Designing a minibinder against a Lachnospiraceae bacteriocin

The target is a bacteriocin from Lachnospiraceae bacterium, possibly a single domain of it.

Target sequence: MSEEKKVLNNEELASANGGYGEGSGFYMTVGNCNGSYLALRPQPLWDQYNEIARLYPGYQVFTYGAMQNGTGLNGTPCTYRYVNFNGIWGWANASFLY

Starting minibinder: GIKPVDPDSPEGKEVLRQIRAAAKSGQYASPRIQVHALPRNGPNGPAVYVYDREKDKLFEMSADEFVKFARENVKDLPPSLQ

Structure prediction before any mutation:
């Protein structure tokens, strides 16, 4: 038998994150990024090399609500939200999501 | 470690389908290297997929392996404050 690691589909991800009514979630909007963009990252931490997508102000992302404490620029504590943008899942600094 | 994924396998086909759909929206991708990430259960965290369009090669790696890959292969980094 195999204990294969499995990529989660949307329903499984909602269940794992305590989704709002079994698979429900909500959209958030990227706010002002001080002339830059909000990076989507595979980790809840800032690293100049861990960017997997660029989220510009006005973009919408989908989430089931998961959040995790992490570190931002210069090691400053911040909170990340686990979000989907166009099929890509990752962590984004929650201070820039509304 | 970094693991090759057969682009013609069921896993490879699904990942490439998602990568191509995401690329149409102007996501973070270069003309050659496309990146995707999917949630995964287990101790390794999310699966990061890197597709080299010129070589038609797909790889799966951890977030830490992706950071190393990016340092070695991405020379123009956009300014990111967040």
């Amino acid at each position: 038998m195999s204990e294969e690691k499995k990529v989660l589909n949307n329903e499984e991800l909602a269940s794992a994150n305590g989704g709002y009514g079994e698979g429900s979630g909500f959209y958030m909007t990227v706010g002002n990024c001080n002339g830059s963009y909000l990076a989507l990252r595979p980790q809840p931490l800032w690293d100049q090399y861990n960017e997997i997508a660029r989220l510009y102000p006005g973009y919408q992302v989908f989430t089931y609500g998961a959040m995790q404490n992490g570190t931002g620029l210069n090691g400053t504590p911040c909170t990340y939200r686990y979000v989907n943008f166009n099929g890509i899942w990752g962590w984004a600094n929650a201070s820039f999501l509304y | 470690g970094i693991k090759p994924v057969d682009p013609d396998s069921p896993e490879g086909k699904e990942v490439l389908r998602q990568i191509r759909a995401a690329a149409k929206s102007g996501q973070y991708a270069s003309p050659r290297i496309q990146v995707h990430a999917l949630p995964r259960n287990g101790p390794n965290g999310p699966a990061v997929y890197v597709y080299d369009r010129e070589k038609d090669k797909l790889f799966e790696m951890s977030a830490d392996e992706f950071v190393k890959f990016a340092r070695e292969n991405v020379k123009d980094l956009p300014p990111s404050l967040q």

All structures and binding changes here are a computational model's predictions, not experimental observations.

1. What happens with Val48Leu in the binder's second strand and Leu81Ser in its tail? Predicted affinity increases greatly, and this becomes the running best. Leu48 rests on target Pro42, as valine did. Leu81 lay against target Ser36, whereas Ser81 packs on target Tyr37 and hydrogen-bonds to Arg41, Glu51 and, through a backbone bond, Trp46. The Arg41 and Glu51 bonds previously belonged to binder Ser80, so the tail seems to slide by one residue. A hydroxyl plausibly suits this polar site, though neither substitution is tested alone.

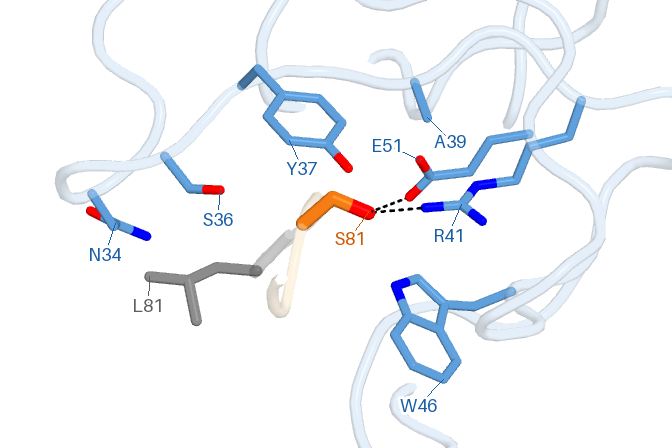
Leu81Ser near target Tyr37, Arg41, Trp46 and Glu51, with the old side chain gray, the new one orange and target residues blue. Dashes in these pictures mark polar contacts in a single prediction; the text follows the consensus of the predictions, so the two can differ.

2. How does the binder take Ser25Ala in its first helix and Pro39Arg in a loop? The variant underperforms in silico and is dropped. Ala25 only grazes target Asn86, where serine packed. Arg39 trades proline's contact with target Leu13 for Tyr82 and Trp89, and a flexible, charged side chain may fit this hydrophobic patch less well.

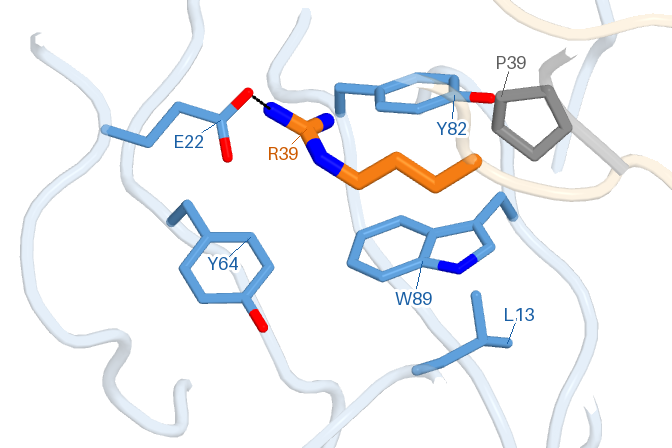
Pro39Arg near target Leu13, Tyr82 and Trp89, with the old binder laid onto the new pose.

3. What about Gln27Met in a loop and Arg71Asn in the second helix? The pair is predicted to be strongly deleterious, and the model cannot place the binder reliably. Gln27 only brushed the target, but Arg71 formed a salt bridge with target Asp47 and packed on its Tyr49. Asparagine, short and neutral, cannot form that bridge, which may contribute.

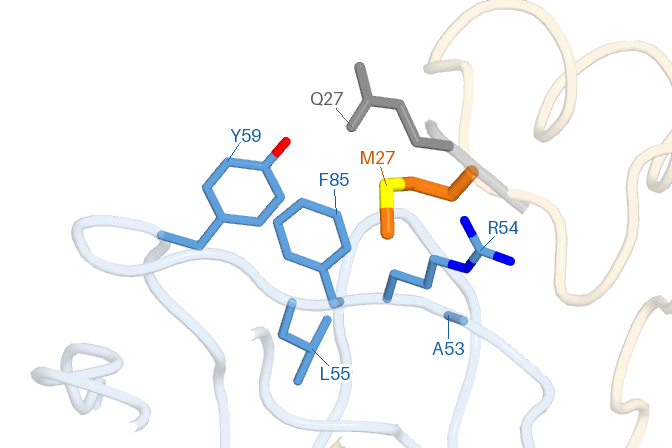
Gln27Met beside target Arg54, Tyr59 and Phe85.

4. Where do Leu48Trp in the second strand and Ser80Gly in the tail lead? The modelled interface deteriorates sharply. Trp48 keeps target Pro42 and also reaches Ile52, while Gly80 preserves the backbone hydrogen bond to target Ser36. These contacts do not explain the loss; the bulky ring may crowd its neighbours, or glycine may loosen the tail.

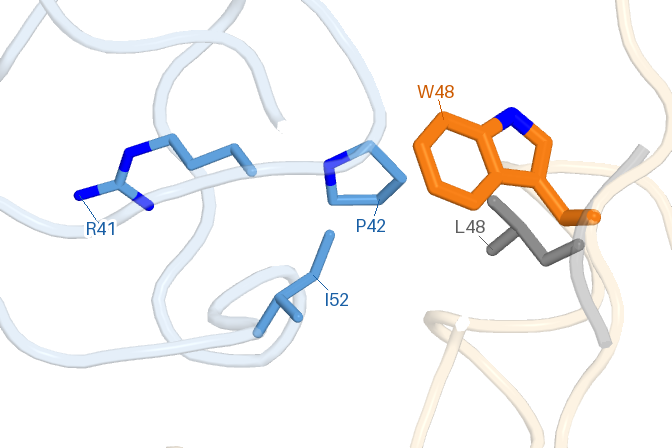
Leu48Trp beside target Arg41, Pro42 and Ile52.

5. What follows from the loop substitution Pro39Thr with Phe66Val in the second helix? Predicted affinity decreases. Thr39 still meets target Leu13, but Val66 gives up phenylalanine's packing on target Asn50 and only skims Pro42. Binder Leu77 also loses target Gln48. The smaller side chain at 66 may leave a gap, although losing proline's rigidity could matter too.

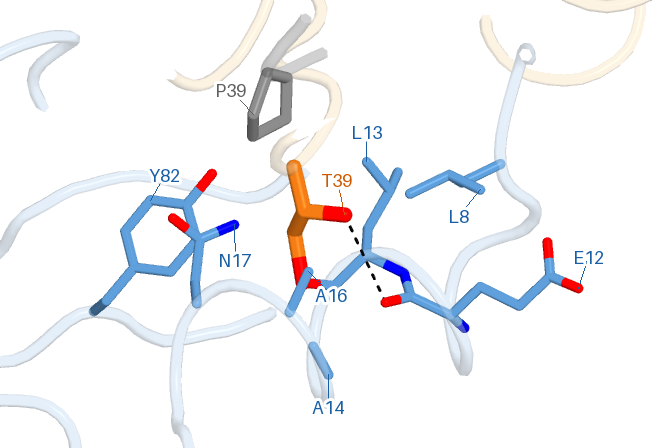
Pro39Thr near target Leu8, Leu13 and Tyr82.

6. How do Tyr49Glu in the second strand and Ala70Leu in the second helix fare? They are predicted to destabilize the complex severely, leaving no trustworthy binding mode. Binder Tyr49 made only glancing contact with target Val7, and Ala70 sat against the target's own Tyr49. Swapping an aromatic ring for a charge could unsettle the strand, and leucine may be too large for alanine's place.

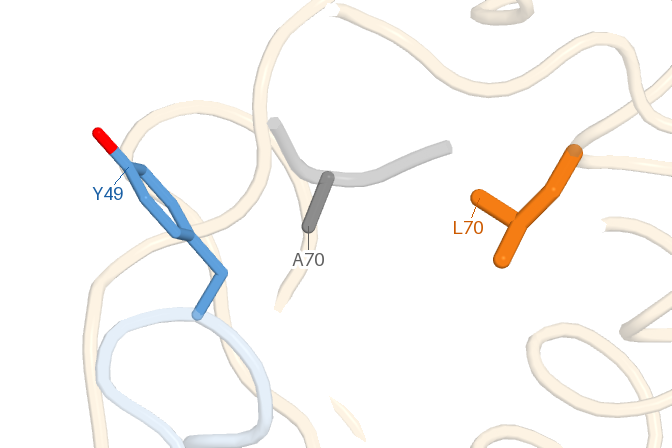
Ala70Leu beside target Tyr49, with the variant laid onto the earlier pose.

7. And if Ala70Leu comes with Ala22Ser in the first helix? This variant underperforms by a wide margin in silico. Ala22 packed on target Gly87; Ser22 instead touches Ile88 and hydrogen-bonds to the backbone of Asn86. Leu70 keeps target Tyr49, but binder Leu77 loses target Gln48. Both rounds with Leu70 go badly, hinting that this position prefers a small residue.

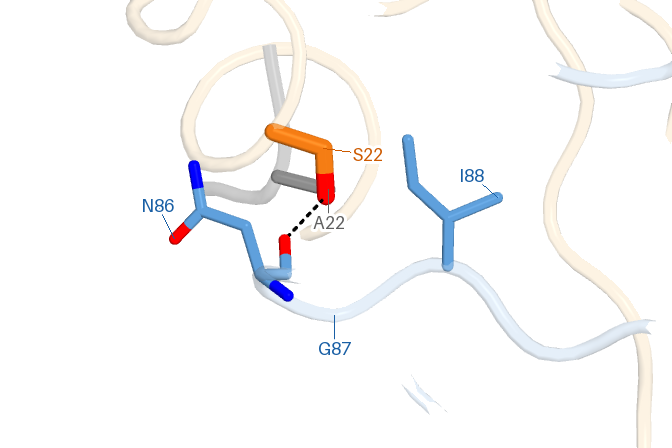
Ala22Ser beside target Asn86, Gly87 and Ile88.

8. What does a histidine in each helix, Ser25His and Ala63His, do? Predicted affinity falls steeply, and the binder's placement becomes uncertain. Ser25 lay against target Asn86, and Ala63 against target Pro42 and Gln43. Side chains this short imply a close approach, which may leave no room for an imidazole ring.

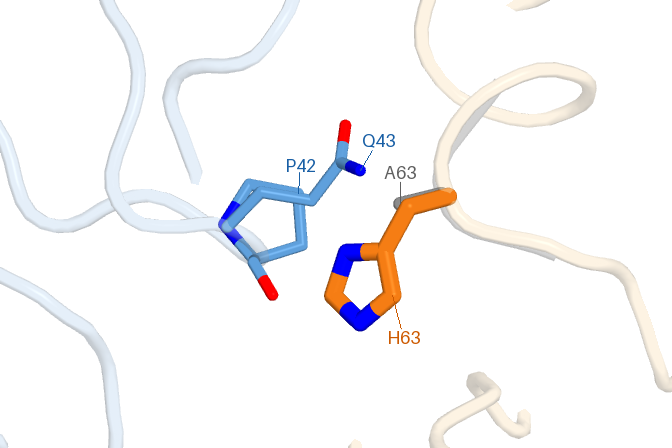
Ala63His beside target Pro42 and Gln43, with the variant laid onto the earlier pose.

9. What comes of the loop substitutions Gly26Asn and Pro39Tyr? They are predicted to be highly deleterious, with no dependable docked structure. Gly26 had no lasting target contact, while Pro39 packed on target Leu13. Arginine, threonine and tyrosine at 39 have all appeared in losing pairs, so proline may help by holding the loop's shape.

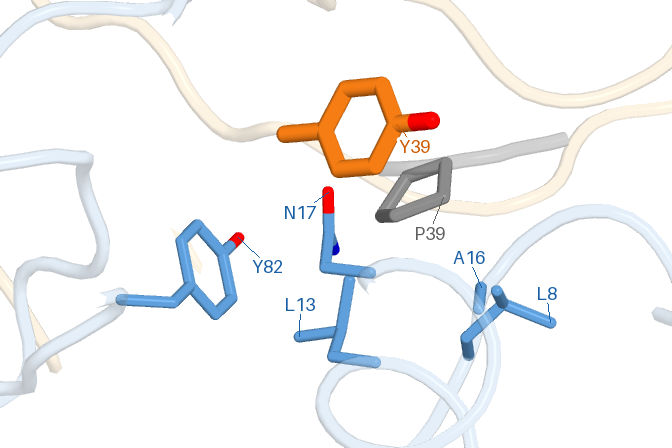
Pro39Tyr near target Leu8, Leu13 and Tyr82, with the variant laid onto the earlier pose.

10. How does the design respond to Ala29Gly in a loop and Pro79Met in the tail? The modelled interface deteriorates drastically, and no convincing pose emerges. Ala29 packed on target Glu51, Ile52 and Ala53, with a backbone-to-backbone hydrogen bond to Ile52; Pro79 rested on target Tyr37. Glycine removes the methyl group and adds flexibility, possibly undermining that backbone pairing.

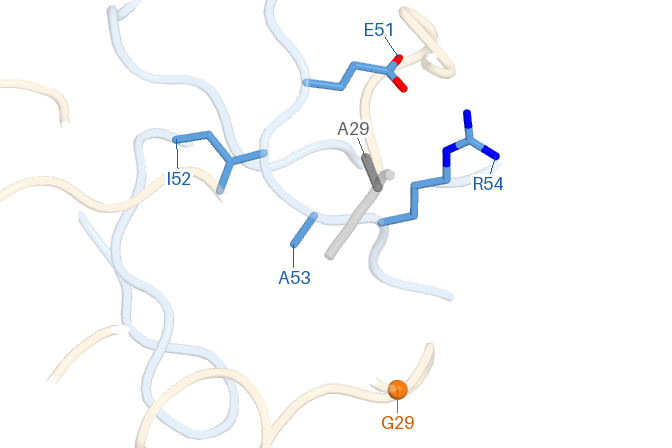
Ala29Gly beside target Glu51, Ile52 and Ala53, with the variant laid onto the earlier pose.

11. What is the effect of Ala63Gln in the second helix with Pro79Val in the tail? The pair is predicted to destabilize the complex greatly, and the model settles on no clear arrangement. Glutamine needs far more space than the alanine facing target Pro42 and Gln43. Valine also replaces the proline on target Tyr37, so the cause is ambiguous.

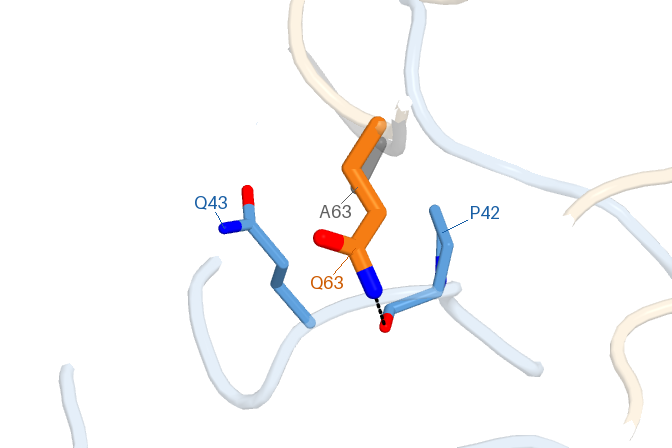
Ala63Gln beside target Pro42 and Gln43.

12. What if Ala63Leu accompanies the loop substitution Pro46Thr? Predicted affinity drops heavily, again without a reliable pose. Binder Pro46 had no persistent target contact, though it may shape its loop. Histidine, glutamine and leucine at 63 differ in chemistry but are all larger than alanine, which suggests that space against target Pro42 and Gln43 is the limit.

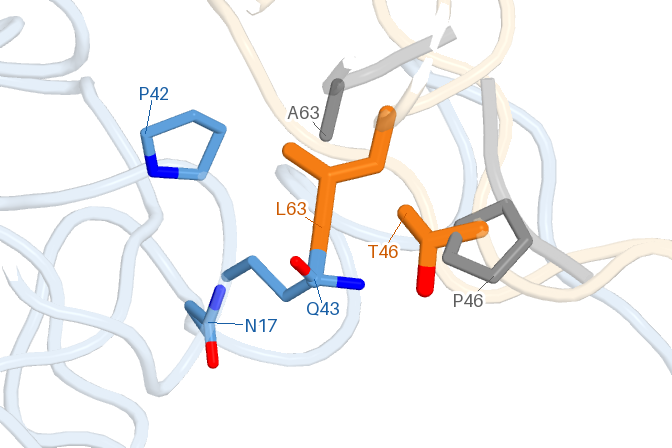
Ala63Leu and Pro46Thr, shown with target Asn17, Pro42 and Gln43.

13. How about Ala29Val in a loop and Val67Phe in the second helix? The variant badly underperforms in silico and cannot be docked with confidence. Both substitutions add bulk at existing contacts: Ala29 along target Glu51 to Ala53, and Val67 on target Asn50. Taken with the glycine result, alanine may be the size that fits at 29.

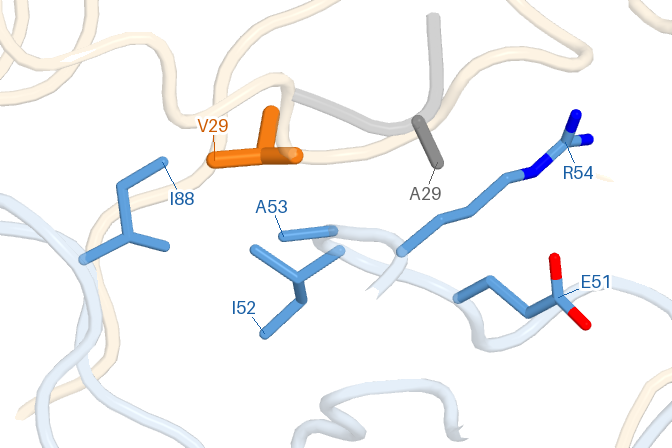
Ala29Val near target Glu51, Ile52 and Ala53, with the variant laid onto the earlier pose.

14. What do Gly42Met in a loop and Pro79Arg in the tail bring? They are predicted to be strongly beneficial, and the variant becomes the running best. Met42 lightly touches target Trp91, where glycine had no stable contact, and Arg79 gives up proline's packing on target Tyr37. That hardly explains the gain, which may be indirect: binder Ala29 now packs on target Arg54, and Ala37 on target Trp89. Proline at 79 appears dispensable, pointing suspicion at its partner substitutions in rounds 10 and 11.

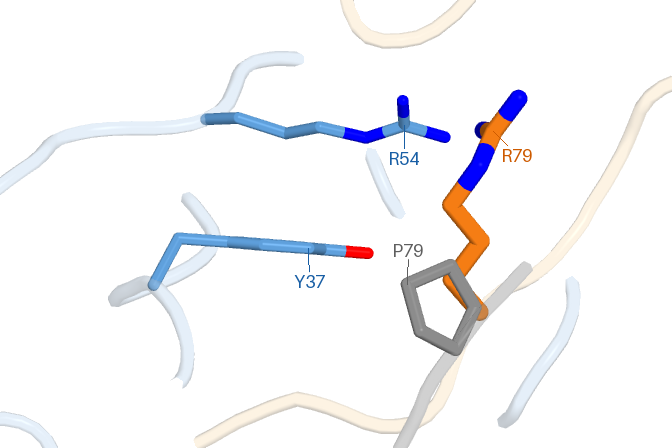
Pro79Arg near target Tyr37 and Arg54.

15. What happens with the loop substitutions Leu38Phe and Leu77Pro? The modelled interface deteriorates. Binder Leu38 made a backbone hydrogen bond to target Tyr82, whereas Phe38 packs on target Val7 instead. Pro77 sits on target Gln48 and Tyr49, more closely than leucine did. However, the Ala29 and Ala37 contacts gained in round 14 vanish, possibly outweighing the new packing.

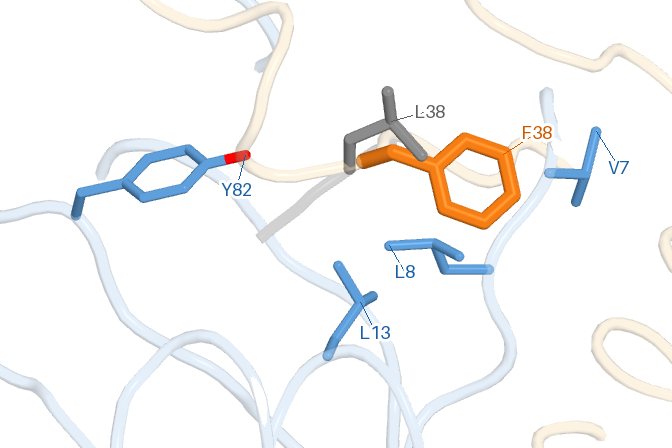
Leu38Phe near target Val7, Leu8, Leu13 and Tyr82.

16. And Leu38Phe with Val35Ile in the first strand? Predicted affinity decreases sharply. Ile35 stays on target Ile52, and Phe38 again exchanges the bond to target Tyr82 for Val7. The pose shifts, with binder Ala22, Ser25 and Tyr28 losing target Ile88, Asn86 and Ile52, respectively. Extra bulk at either position may lever the binder out of place.

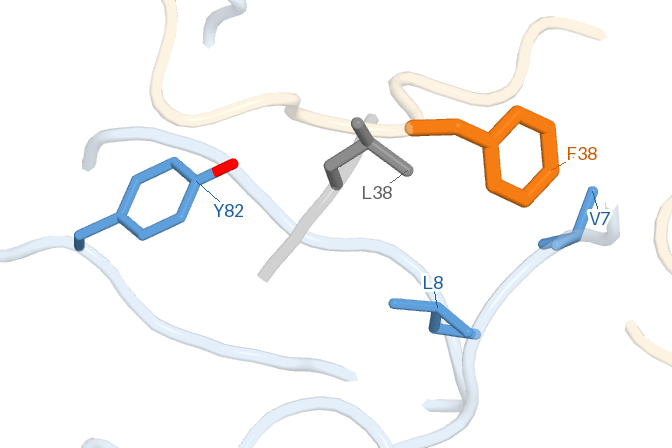
Leu38Phe beside target Val7, Leu8 and Tyr82.

17. How do His36Trp in the first strand and Arg40Gln in the following loop perform? They are predicted to be severely deleterious, and the binder finds no credible pose. His36 only grazed target Val7 and Leu8, and Arg40 target Tyr82. Such faint contacts leave the result unexplained, though tryptophan may simply not fit.

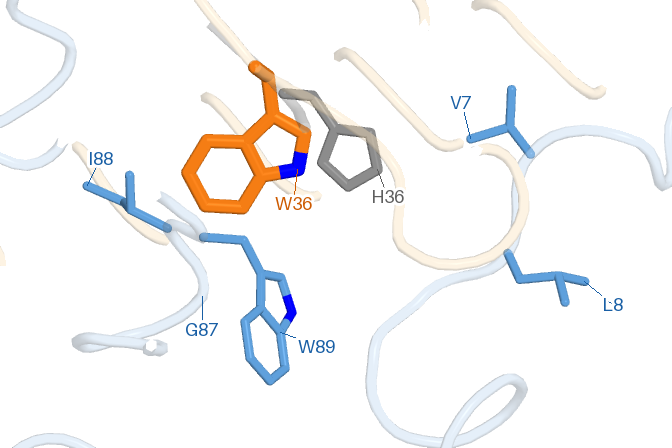
His36Trp near target Val7, Leu8 and Trp89, with the variant laid onto the earlier pose.

The best design overall is that of round 14, carrying Gly42Met, Val48Leu, Pro79Arg and Leu81Ser. It far outperforms the start in silico, and its interface is modelled with confidence.

Final sequence: GIKPVDPDSPEGKEVLRQIRAAAKSGQYASPRIQVHALPRNMPNGPALYVYDREKDKLFEMSADEFVKFARENVKDLPRSSQ

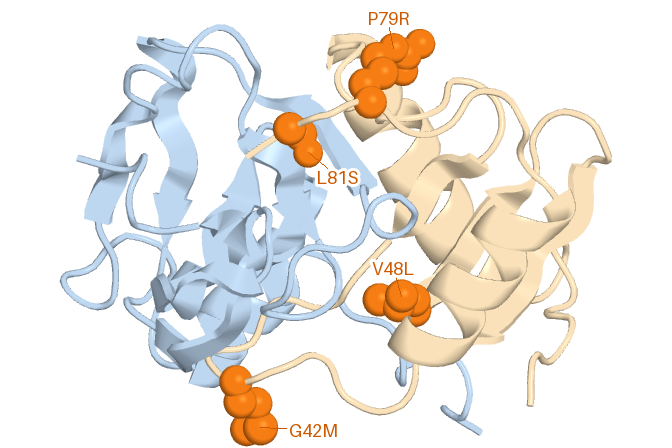
The final complex, with the target pale blue, the binder pale orange and side chains that differ from the start as orange spheres.

So what does this target want? Substitutions came in pairs, so preferences at single positions are inferences. The predictions favor a small hydroxyl side chain at binder position 81, bonding to target Arg41 and Glu51, with neighbouring backbone hydrogen bonds to target Ser36 and Tyr37. They favor alanine at the close approaches: 29 against target Glu51 and Ile52, 63 against Pro42 and Gln43, and 70 against Tyr49.

Moderate hydrophobic side chains suit binder positions 35 (valine, on target Ile52) and 48 (leucine, on target Pro42), with the larger Phe66 covering target Pro42 and Asn50. Binder Leu38 and Pro39 hold a loop against target Tyr82, Leu13 and Trp89. Met42 and Arg79 are favored together, despite little direct contact.

The predictions argue against enlarging those alanines, adding big rings at 36, 38 or 48, shrinking Phe66, or replacing Pro39. A new contact is not enough, since several variants gain one and still lose predicted affinity.